# Reading a nanobody interface on a Leptotrichia ADP-ribosyltransferase

The starting design is a nanobody modelled against an ADP-ribosyltransferase from Leptotrichia, with all three CDR loops and part of its framework resting on the target.

Target sequence: MTKNEIAKNINKTVKGIGRTIALDYKAEFKVGQILTAEKAESWTNGGEFIVETTRKYEYFLNCINEVDVHEVNYDLLSEAETEEDEKYAEEYYEVLGTDEDSYYEKEVLVPAGTKFEIISVADDSAFEEVGYCEITVKRI

Starting nanobody: QLQLVESGGGLVQAGGSMRLSCAASRNIGNLLNGWHRQAPGKQRELVAKIRNGATFEADSVKGRFTISRDNTKNTVYLQMNSLKVEDTAVYYCAAFNMWGGQSYWGQGTQVTVSS

Predicted starting complex, target first:
Amino acid sequence: MTKNEIAKNINKTVKGIGRTIALDYKAEFKVGQILTAEKAESWTNGGEFIVETTRKYEYFLNCINEVDVHEVNYDLLSEAETEEDEKYAEEYYEVLGTDEDSYYEKEVLVPAGTKFEIISVADDSAFEEVGYCEITVKRI
Amino acid sequence: QLQLVESGGGLVQAGGSMRLSCAASRNIGNLLNGWHRQAPGKQRELVAKIRNGATFEADSVKGRFTISRDNTKNTVYLQMNSLKVEDTAVYYCAAFNMWGGQSYWGQGTQVTVSS
């Protein structure tokens, strides 16, 4: 199975999902710009972001309206009843790069082709003042 | 409420080293933590930030300063090596909650680097 295939299995509608992007250069995010998920994207429904690195320009994307997502199921192994169930769960977690102990991430998958419109971009002073730039988006 | 208290500042000779500590009154593991500094007559600037083990140090201090966090002690550190006179400033510990836009600041600790 692939991450794109998992993300197509919509199982929840969530308001207020978030995503972090870290770059070595300033992005050219502008109000009215349309962002398209070229492939399945990992967002969170209010969870803790576990990151391996951060960079000079960190952006926090916050979606203000409802999005149809695949909410990650952290109970697949604990609910498994058969060897087929266990094999499915192991592949699912391997593909997503997660495990049952990562439930605090509250990961949700946004399917490829999902579009967001930028509603607001925080001022450049935010990088010095709070260490990141918030970008508010809405799903269209 | 979150309270942040800086310690470890003082007077140090150029070329010397100093370690700042920031004690938090509660768990800060899910927050973006930073050290900022403000020299007399200048704007406050980000020195270093840490989130869930990932770190960034500003270009002006990269290679000389290292930020770290001990979640079991709710403490953030700034190790400052090869100090220069231009590092003289009040250093502030900060914590930021991205999900609510909340910010928390310590009262600052003075670092003075003499030539």
């Amino acid at each position: 199975m692939t991450k794109n295939e998992i993300a197509k299995n919509i199982n929840k509608t969530v308001k207020g999902i978030g995503r972090t992007i870290a770059l070595d250069y300033k992005a050219e995010f502008k109000v009215g710009q349309i962002l398209t998920a070229e492939k399945a994207e990992s967002w969170t429904n209010g969870g803790e972001f576990i990151v391996e690195t951060t960079r000079k320009y960190e952006y926090f994307l916050n979606c203000i309206n409802e999005v149809d997502v695949h909410e990650v199921n952290y109970d697949l192994l604990s609910e498994a009843e058969t060897e087929e169930d266990e094999k499915y769960a192991e592949e699912y977690y391997e593909v997503l790069g997660t495990d049952e102990d990562s439930y605090y991430e509250k990961e949700v998958l946004v399917p490829a082709g999902t579009k967001f419109e930028i509603i607001s971009v925080a001022d450049d002073s935010a990088f010095e003042e709070v260490g990141y730039c918030e970008i508010t988006v809405k799903r269209i | 409420q979150l309270q942040l208290v800086e310690s470890g500042g003082g007077l140090v000779q150029a070329g010397g080293s100093m370690r700042l500590s920031c004690a938090a009154s509660r768990n800060i593991g899910n927050l973006l933590n930073g050290w900022h500094r403000q020299a007399p007559g200048k704007q406050r600037e980000l020195v270093a930030k840490i989130r869930n083990g990932a770190t960034f140090e500003a270009d002006s201090v990269k290679g000389r300063f290292t930020i770290s966090r001990d979640n079991t002690k709710n403490t953030v550190y700034l190790q400052m090596n090869s100090l220069k006179v231009e590092d003289t400033a009040v250093y502030y510990c900060a914590a930021f909650n991205m999900w609510g836009g909340q910010s928390y600041w310590g009262q600052g600790t003075q670092v003075t680097v003499s030539s």

Numbering is sequential along each chain, not by an antibody scheme, and residues belong to the nanobody unless marked as the target's. CDR1 meets target loop residues Glu48, Gly131 and Tyr132. CDR2 follows the target from Phe49 to Glu58, CDR3 reaches across the strands around target Gly18, Thr44 and Phe60, and framework His36 and Leu46 meet a helix at target Glu128.

Every structure and every rise or fall in binding described here comes from computation, with no measurement to confirm it. Each variant is built on and compared with the reference, the best design so far.

## Lys49→Asn and Asn97→Phe

In CDR2, Lys49 forms a salt bridge with target Glu58 and hydrogen-bonds to the backbone of target Arg55 and Gly131. In CDR3, Asn97 grazes target Tyr132. What follows from replacing both?

Prediction: Computed affinity decreases sharply, and no reliable binding pose emerges. Asparagine probably lacks the reach and charge to replace lysine, although Phe97 may also contribute.

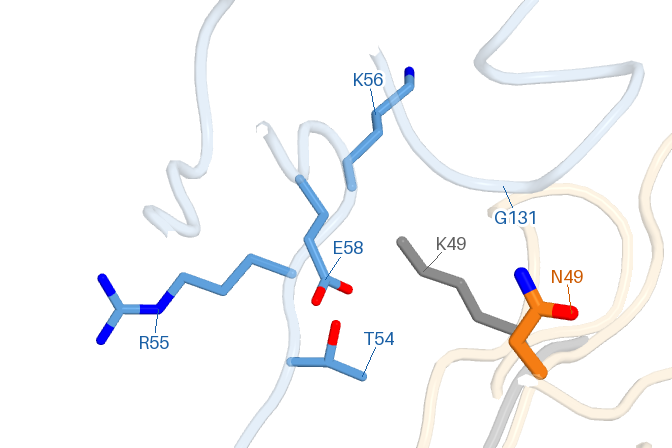
Lys49→Asn is overlaid on the earlier pose near target Arg55, Glu58 and Gly131, with the old side chain gray, the new one orange and target residues blue. The close-ups each come from a single predicted structure, whose polar contacts are dashed; the text counts only contacts that most of the models share.

## Phe56→Thr and Met98→Tyr

Phe56 in CDR2 lies against target Arg55 and Lys56, while Met98 in CDR3 touches target Phe60 and Tyr132. How do threonine and tyrosine compare?

Prediction: The pair is computed to be strongly unfavorable, and the nanobody cannot be placed with confidence. Threonine may cover too little surface, or tyrosine may crowd its aromatic neighbors.

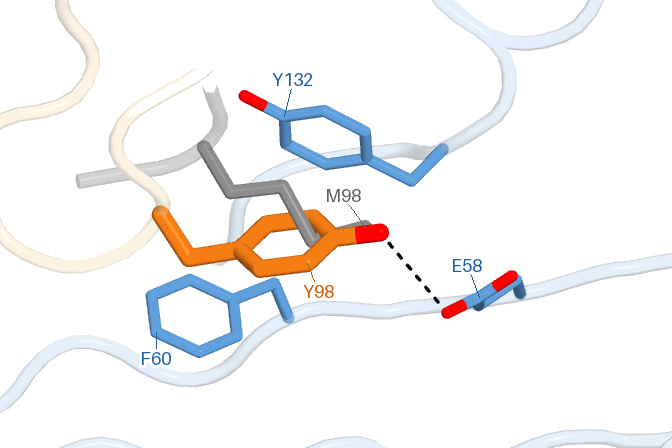
Met98→Tyr is shown with target Glu58, Phe60 and Tyr132.

## Phe56→Tyr

This substitution adds a hydroxyl to the ring resting on target loop residues Arg55 and Lys56. Does it matter?

Prediction: Predicted affinity increases greatly, and this variant becomes the reference. Tyr56 touches the same two residues, so the contacts do not explain the gain. A ring with a polar tip may better suit these charged neighbors.

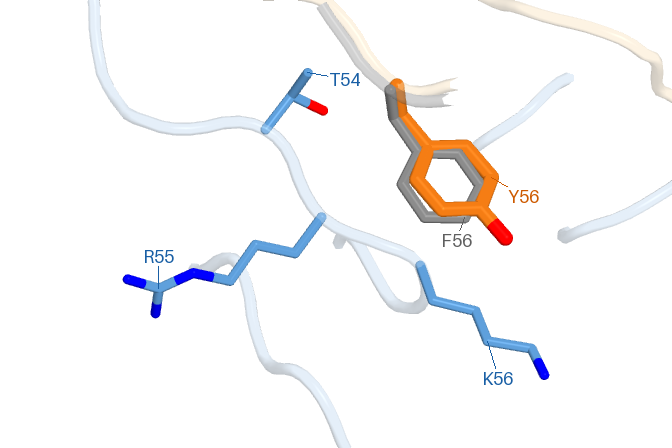
Phe56→Tyr appears beside target Thr54, Arg55 and Lys56.

## Met98→Pro

In the reference, Met98 sits among target Phe49, Phe60 and Tyr132. What does proline do here?

Prediction: There is a large decrease in predicted affinity, with no dependable pose. Proline is short and restricts the backbone, so it probably leaves the aromatic cluster unfilled and may distort CDR3.

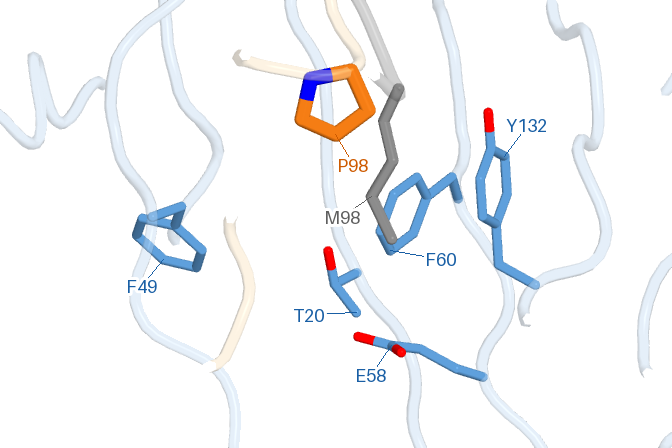
Met98→Pro is shown with target Phe49, Phe60 and Tyr132.

## Leu32→Val

Leu32 in CDR1 rests on target Gly131 and Tyr132. How does a hydrophobic side chain one carbon smaller fare?

Prediction: Valine is computed to be highly unfavorable, leaving the binding pose uncertain. It branches closer to the backbone and likely cannot reach the target loop as leucine does.

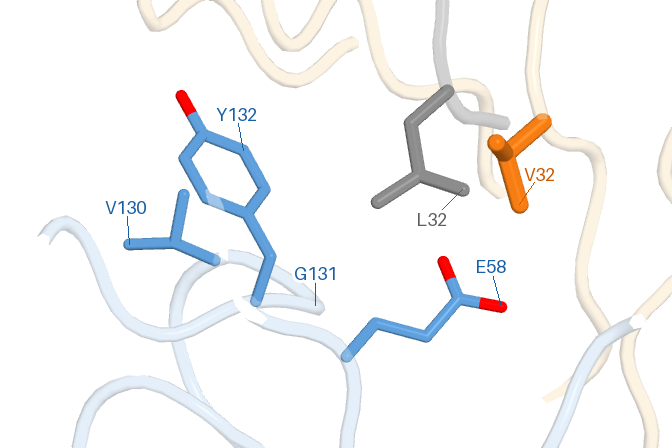
Leu32→Val appears near target Val130, Gly131 and Tyr132.

## Met98→Arg and Ser103→Ala

Met98 contacts the target's aromatic cluster, whereas Ser103, also in CDR3, only brushes target Val130. What is the effect of changing both?

Prediction: Modelled affinity decreases steeply, and no trustworthy pose results. Burying a charge among aromatic rings is a plausible cause, though Ala103 cannot be ruled out.

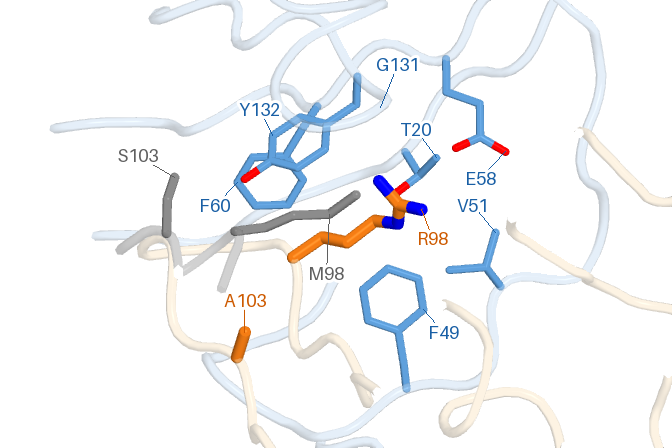
Met98→Arg and Ser103→Ala are shown with target Phe49, Glu58, Phe60 and Tyr132.

## Gly29→Arg and Asn97→Asp

Gly29 in CDR1 makes only glancing contact with target Glu48, as Asn97 does with target Tyr132. What happens when both become charged?

Prediction: The pair is computed to be favorable, and both substitutions are carried forward. Arg29 lies against target Glu48 and forms a salt bridge with it, while Asp97 still just skims target Tyr132. The new ion pair is a likely contributor, but this variant does not isolate it.

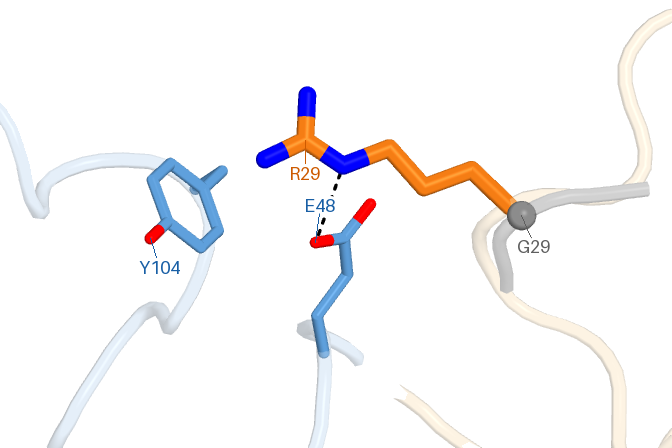
Gly29→Arg appears beside target Glu48 and Tyr104.

## Arg29→Asp and Asn52→Arg

Arg29 pairs with target Glu48, and Asn52 in CDR2 hydrogen-bonds to the backbone of target Phe49. What if position 29 turns acidic and position 52 basic?

Prediction: Predicted affinity decreases. Arg52 takes over the salt bridge to target Glu48 and touches target Tyr104, but Asp29 keeps little contact and Arg51 leaves target Phe49. Repulsion between Asp29 and target Glu48 may offset the replacement bridge.

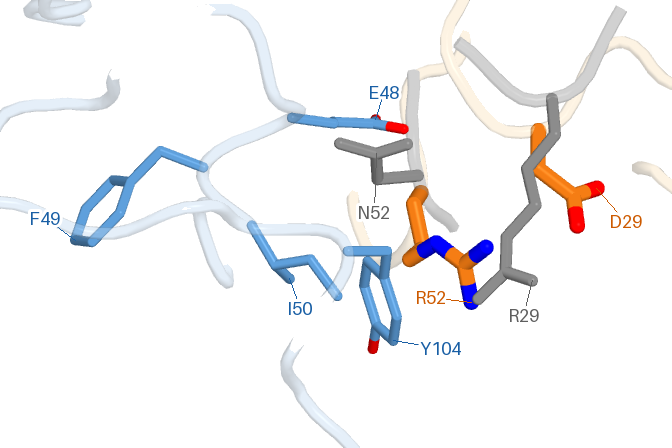
Asn52→Arg and Arg29→Asp are shown with target Glu48, Phe49 and Tyr104.

## Asn30→Thr and Arg51→Tyr

Asn30 in CDR1 leans on target Glu48. Arg51 in CDR2 touches target Phe49 and forms a salt bridge with target Glu58. How does the double substitution fare?

Prediction: It is computed to be very unfavorable. Tyr51 contacts target Phe49 and Val51 and hydrogen-bonds to the former's backbone, but the salt bridge is gone. Thr30 has no lasting contact, and the framework loses some of its hold on the target helix. Aromatic packing may be a poor exchange for charge pairing.

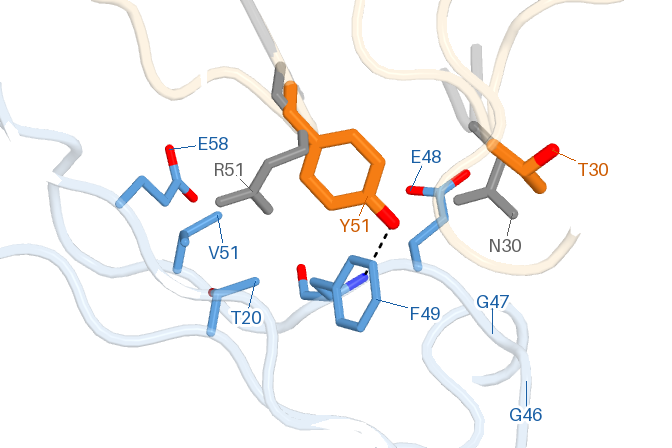
Arg51→Tyr and Asn30→Thr appear with target Glu48, Phe49, Val51 and Glu58.

## Asn52→Gly and Asp97→Tyr

Asn52 bonds to the backbone of target Phe49, and Asp97 scarcely reaches target Tyr132. What comes of removing one side chain and enlarging the other?

Prediction: Computed affinity decreases greatly. Gly52 grazes target Glu52, and Tyr97 finds no stable partner. Leu46, Phe96 and Met98 gain contacts, but Arg29 loses its salt bridge to target Glu48, suggesting that the loops settle differently.

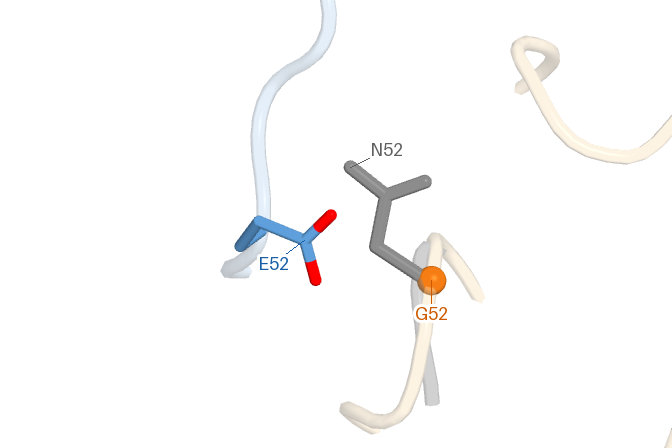
Asn52→Gly is shown near target Glu52, with the old nanobody overlaid on the new pose.

## Tyr56→Arg and Trp99→Gln

Tyr56 rests on target Arg55 and Lys56. Trp99 in CDR3 covers target Ile17, Gly18, Thr44, Gly46, Phe49 and Phe60. What if both rings give way to flexible polar side chains?

Prediction: The change is computed to be strongly unfavorable, with no credible pose. Glutamine probably cannot cover so broad a patch, and Arg56 may be repelled by its basic neighbors on the target.

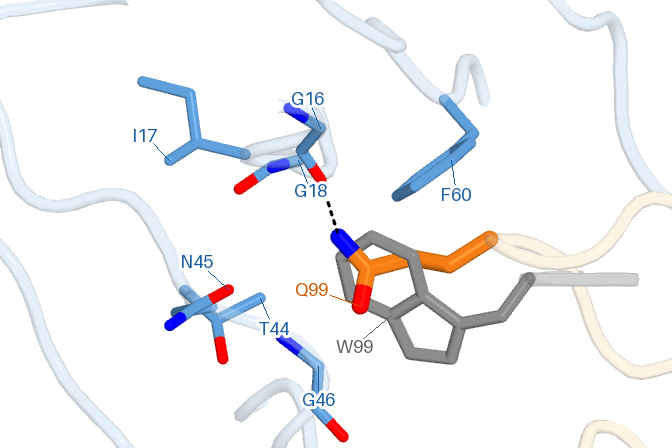
Trp99→Gln appears with target Ile17, Gly18, Thr44, Gly46 and Phe60.

## Asn52→Gly

Here the side chain that bonds to the backbone of target Phe49 is removed on its own. What is the result?

Prediction: Predicted affinity is essentially unchanged, and the reference keeps Asn52. Gly52 only brushes target Phe49, so the hydrogen bond seems dispensable. This points to Tyr97, alone or in combination, as the source of the earlier loss with Gly52.

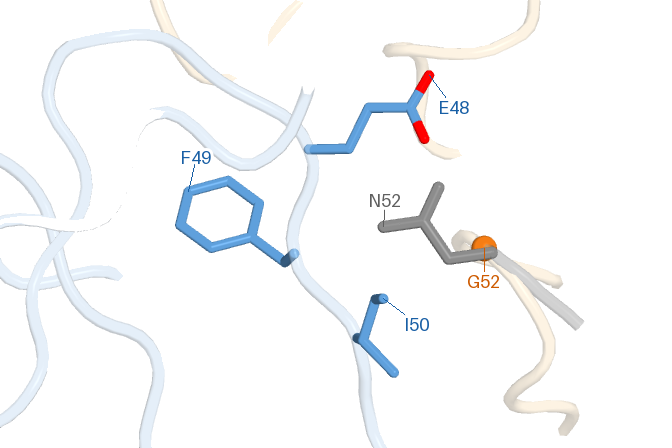
Asn52→Gly is shown beside target Glu48, Phe49 and Ile50.

## Asn52→Gly and Ala54→Gly

Ala54 in CDR2 sits against target Glu52 and Thr53. What happens when it becomes glycine along with Asn52?

Prediction: Predicted affinity increases, and both glycines enter the reference. Neither makes much contact, but Asn30 gains a hydrogen bond to the backbone of target Gly47, and Arg51 meets target Thr54. Lys49 bonds to the backbone of target Lys56 while losing its salt bridge. Since Gly52 alone is neutral, Gly54 appears to make the difference, perhaps acting with Gly52 to let CDR2 fit more closely.

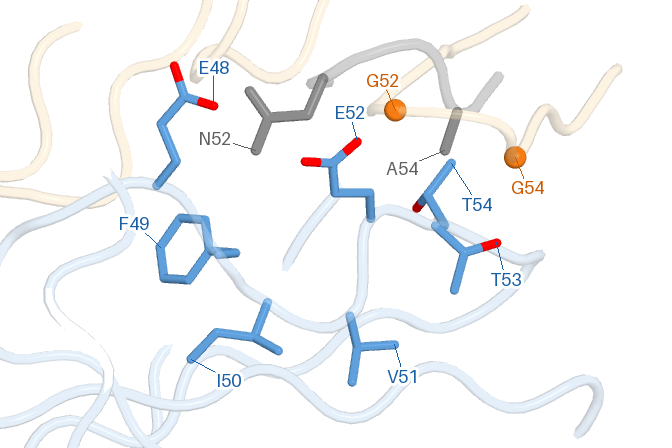
Ala54→Gly and Asn52→Gly appear along the target loop from Glu48 to Thr54.

## Asp97→Ile

Asp97 remains at the fringe of the interface, just touching target Tyr132. How does a branched hydrophobic residue compare?

Prediction: Isoleucine is computed to be highly unfavorable. Its own contact is equally faint and does not explain the loss. Arg29 no longer lies against target Glu48, Asn30 switches hydrogen-bond partners, and Arg51 loses a bond to the backbone of target Val51. The effect may be indirect, through the shape of CDR3.

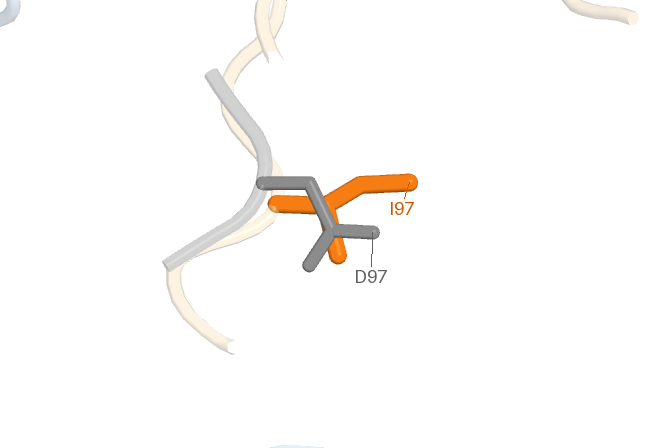
Asp97→Ile is shown with no target residue close enough to draw.

## Arg29→Phe and Tyr56→Asn

Arg29 now forms salt bridges with target Glu48 and Glu52 and a hydrogen bond with target Tyr104. Tyr56 spans target Arg55 and Lys56. What do these replacements do?

Prediction: Modelled affinity decreases sharply. Phe29 makes no persistent contact, Asn56 reaches only target Arg55, and several hydrogen bonds rearrange. Lost charge pairing and reduced packing may both contribute.

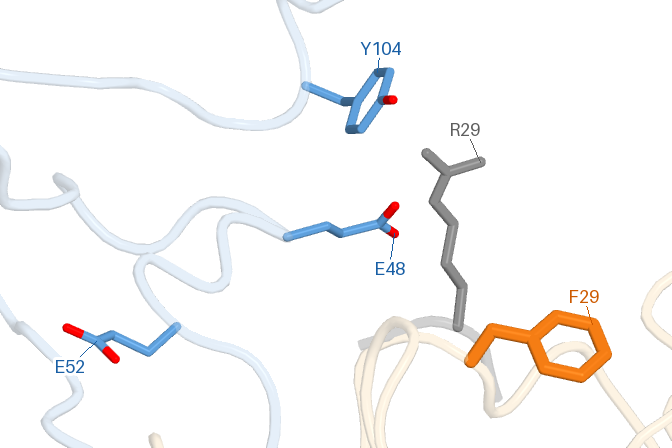
Arg29→Phe appears with target Glu48, Glu52 and Tyr104.

## Arg51→Gln and Asp97→Gly

Arg51 pairs with target Glu58 and hydrogen-bonds to target Thr20 and the backbone of target Val51 and Thr53. Asp97 skims target Tyr132. What follows when both become neutral?

Prediction: A large decrease in affinity is predicted. Gln51 retains only packing against target Thr54, and Gly97 grazes the aromatic cluster. Lys49 regains its salt bridge to target Glu58, which apparently cannot make up for the lost arginine network, a looser CDR3, or both.

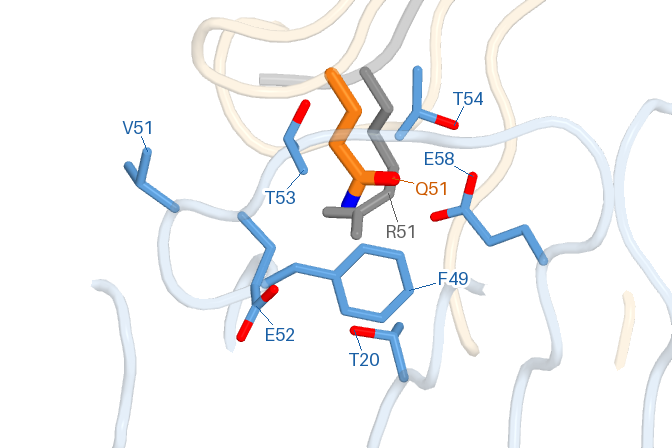
Arg51→Gln is shown with target Thr20, Val51, Thr53, Thr54 and Glu58.

## Trp99→Phe

Trp99 covers the patch around target Gly18, Thr44 and Phe60, touches target Phe49 and hydrogen-bonds to the backbone of target Gly47. How does a smaller aromatic ring fare?

Prediction: The substitution is computed to be unfavorable. Phe99 keeps most of the patch and touches target Ile17, but loses target Phe49 and the hydrogen bond. Asn30 and Arg51 also lose bonds to the target backbone. Tryptophan's breadth and ring NH probably both help.

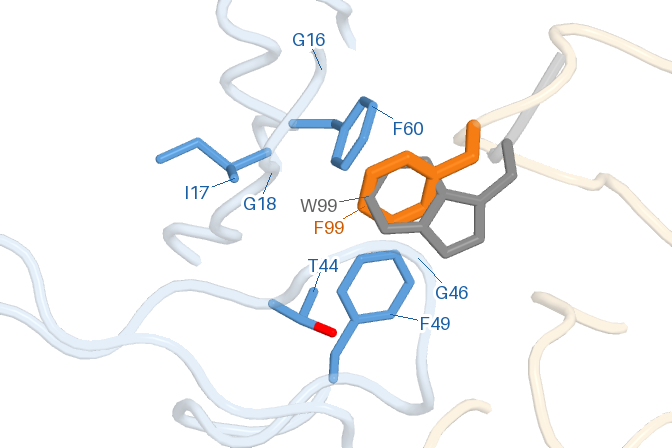
Trp99→Phe appears with target Ile17, Gly18, Thr44, Phe49 and Phe60.

## Gly52→Tyr and Tyr56→Asn

Gly52 lightly touches target Glu52, while Tyr56 lies on target Arg55 and Lys56. What is the effect of relocating the tyrosine within CDR2?

Prediction: Predicted affinity decreases greatly. Tyr52 meets target Phe49, but Asn56 loses target Lys56, and Lys49 and Arg51 each give up a bond to the target backbone. Bulk at 52 may displace the loop, and the missing ring at 56 may add to the cost.

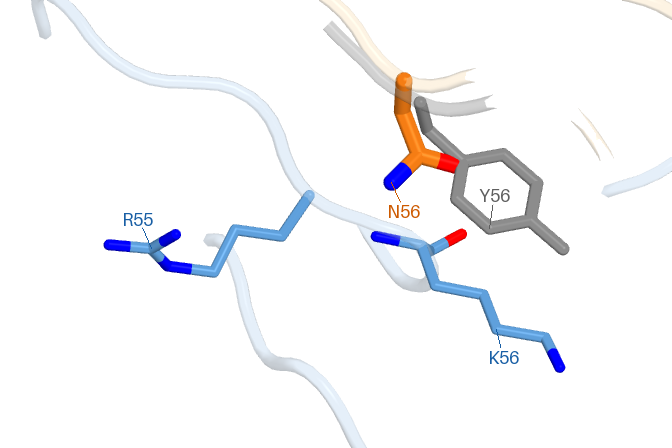
Tyr56→Asn is shown beside target Arg55 and Lys56.

## The resulting design and what the target favors

The best design carries Gly29→Arg, Asn52→Gly, Ala54→Gly, Phe56→Tyr and Asn97→Asp. Its predicted affinity is far higher than the starting design's, and its interface is modelled with confidence.

Final nanobody: QLQLVESGGGLVQAGGSMRLSCAASRNIRNLLNGWHRQAPGKQRELVAKIRGGGTYEADSVKGRFTISRDNTKNTVYLQMNSLKVEDTAVYYCAAFDMWGGQSYWGQGTQVTVSS

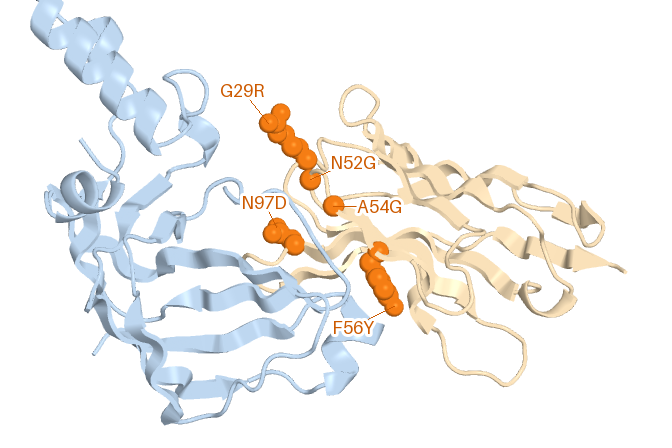
The whole final complex shows the target in pale blue and the nanobody in pale orange, with side chains that differ from the start as orange spheres.

The predictions favor long, positively charged side chains facing the target's acidic residues and exposed backbone: Arg29 at target Glu48 and Glu52, Arg51 at target Glu58, and Lys49 at the backbone of target Arg55, Lys56 and Gly131. These preferences rest on contacts and paired substitutions, so each residue's share is uncertain.

Single substitutions give clearer predicted preferences for packing: leucine's reach at 32, a tyrosine ring at 56 against target Arg55 and Lys56, flexible, nonpolar methionine at 98 in the aromatic cluster, and broad tryptophan at 99 over the target strands. Glycines at 52 and 54 are favored together, and aspartate is preferred at 97 despite its slight contact. His36, Leu46 and Phe96 meet the target helix but remain untested.

The predictions argue against neutralizing or reversing the basic residues, shrinking the packing side chains, putting proline, charge or extra bulk at 98, and placing large hydrophobic residues at 97.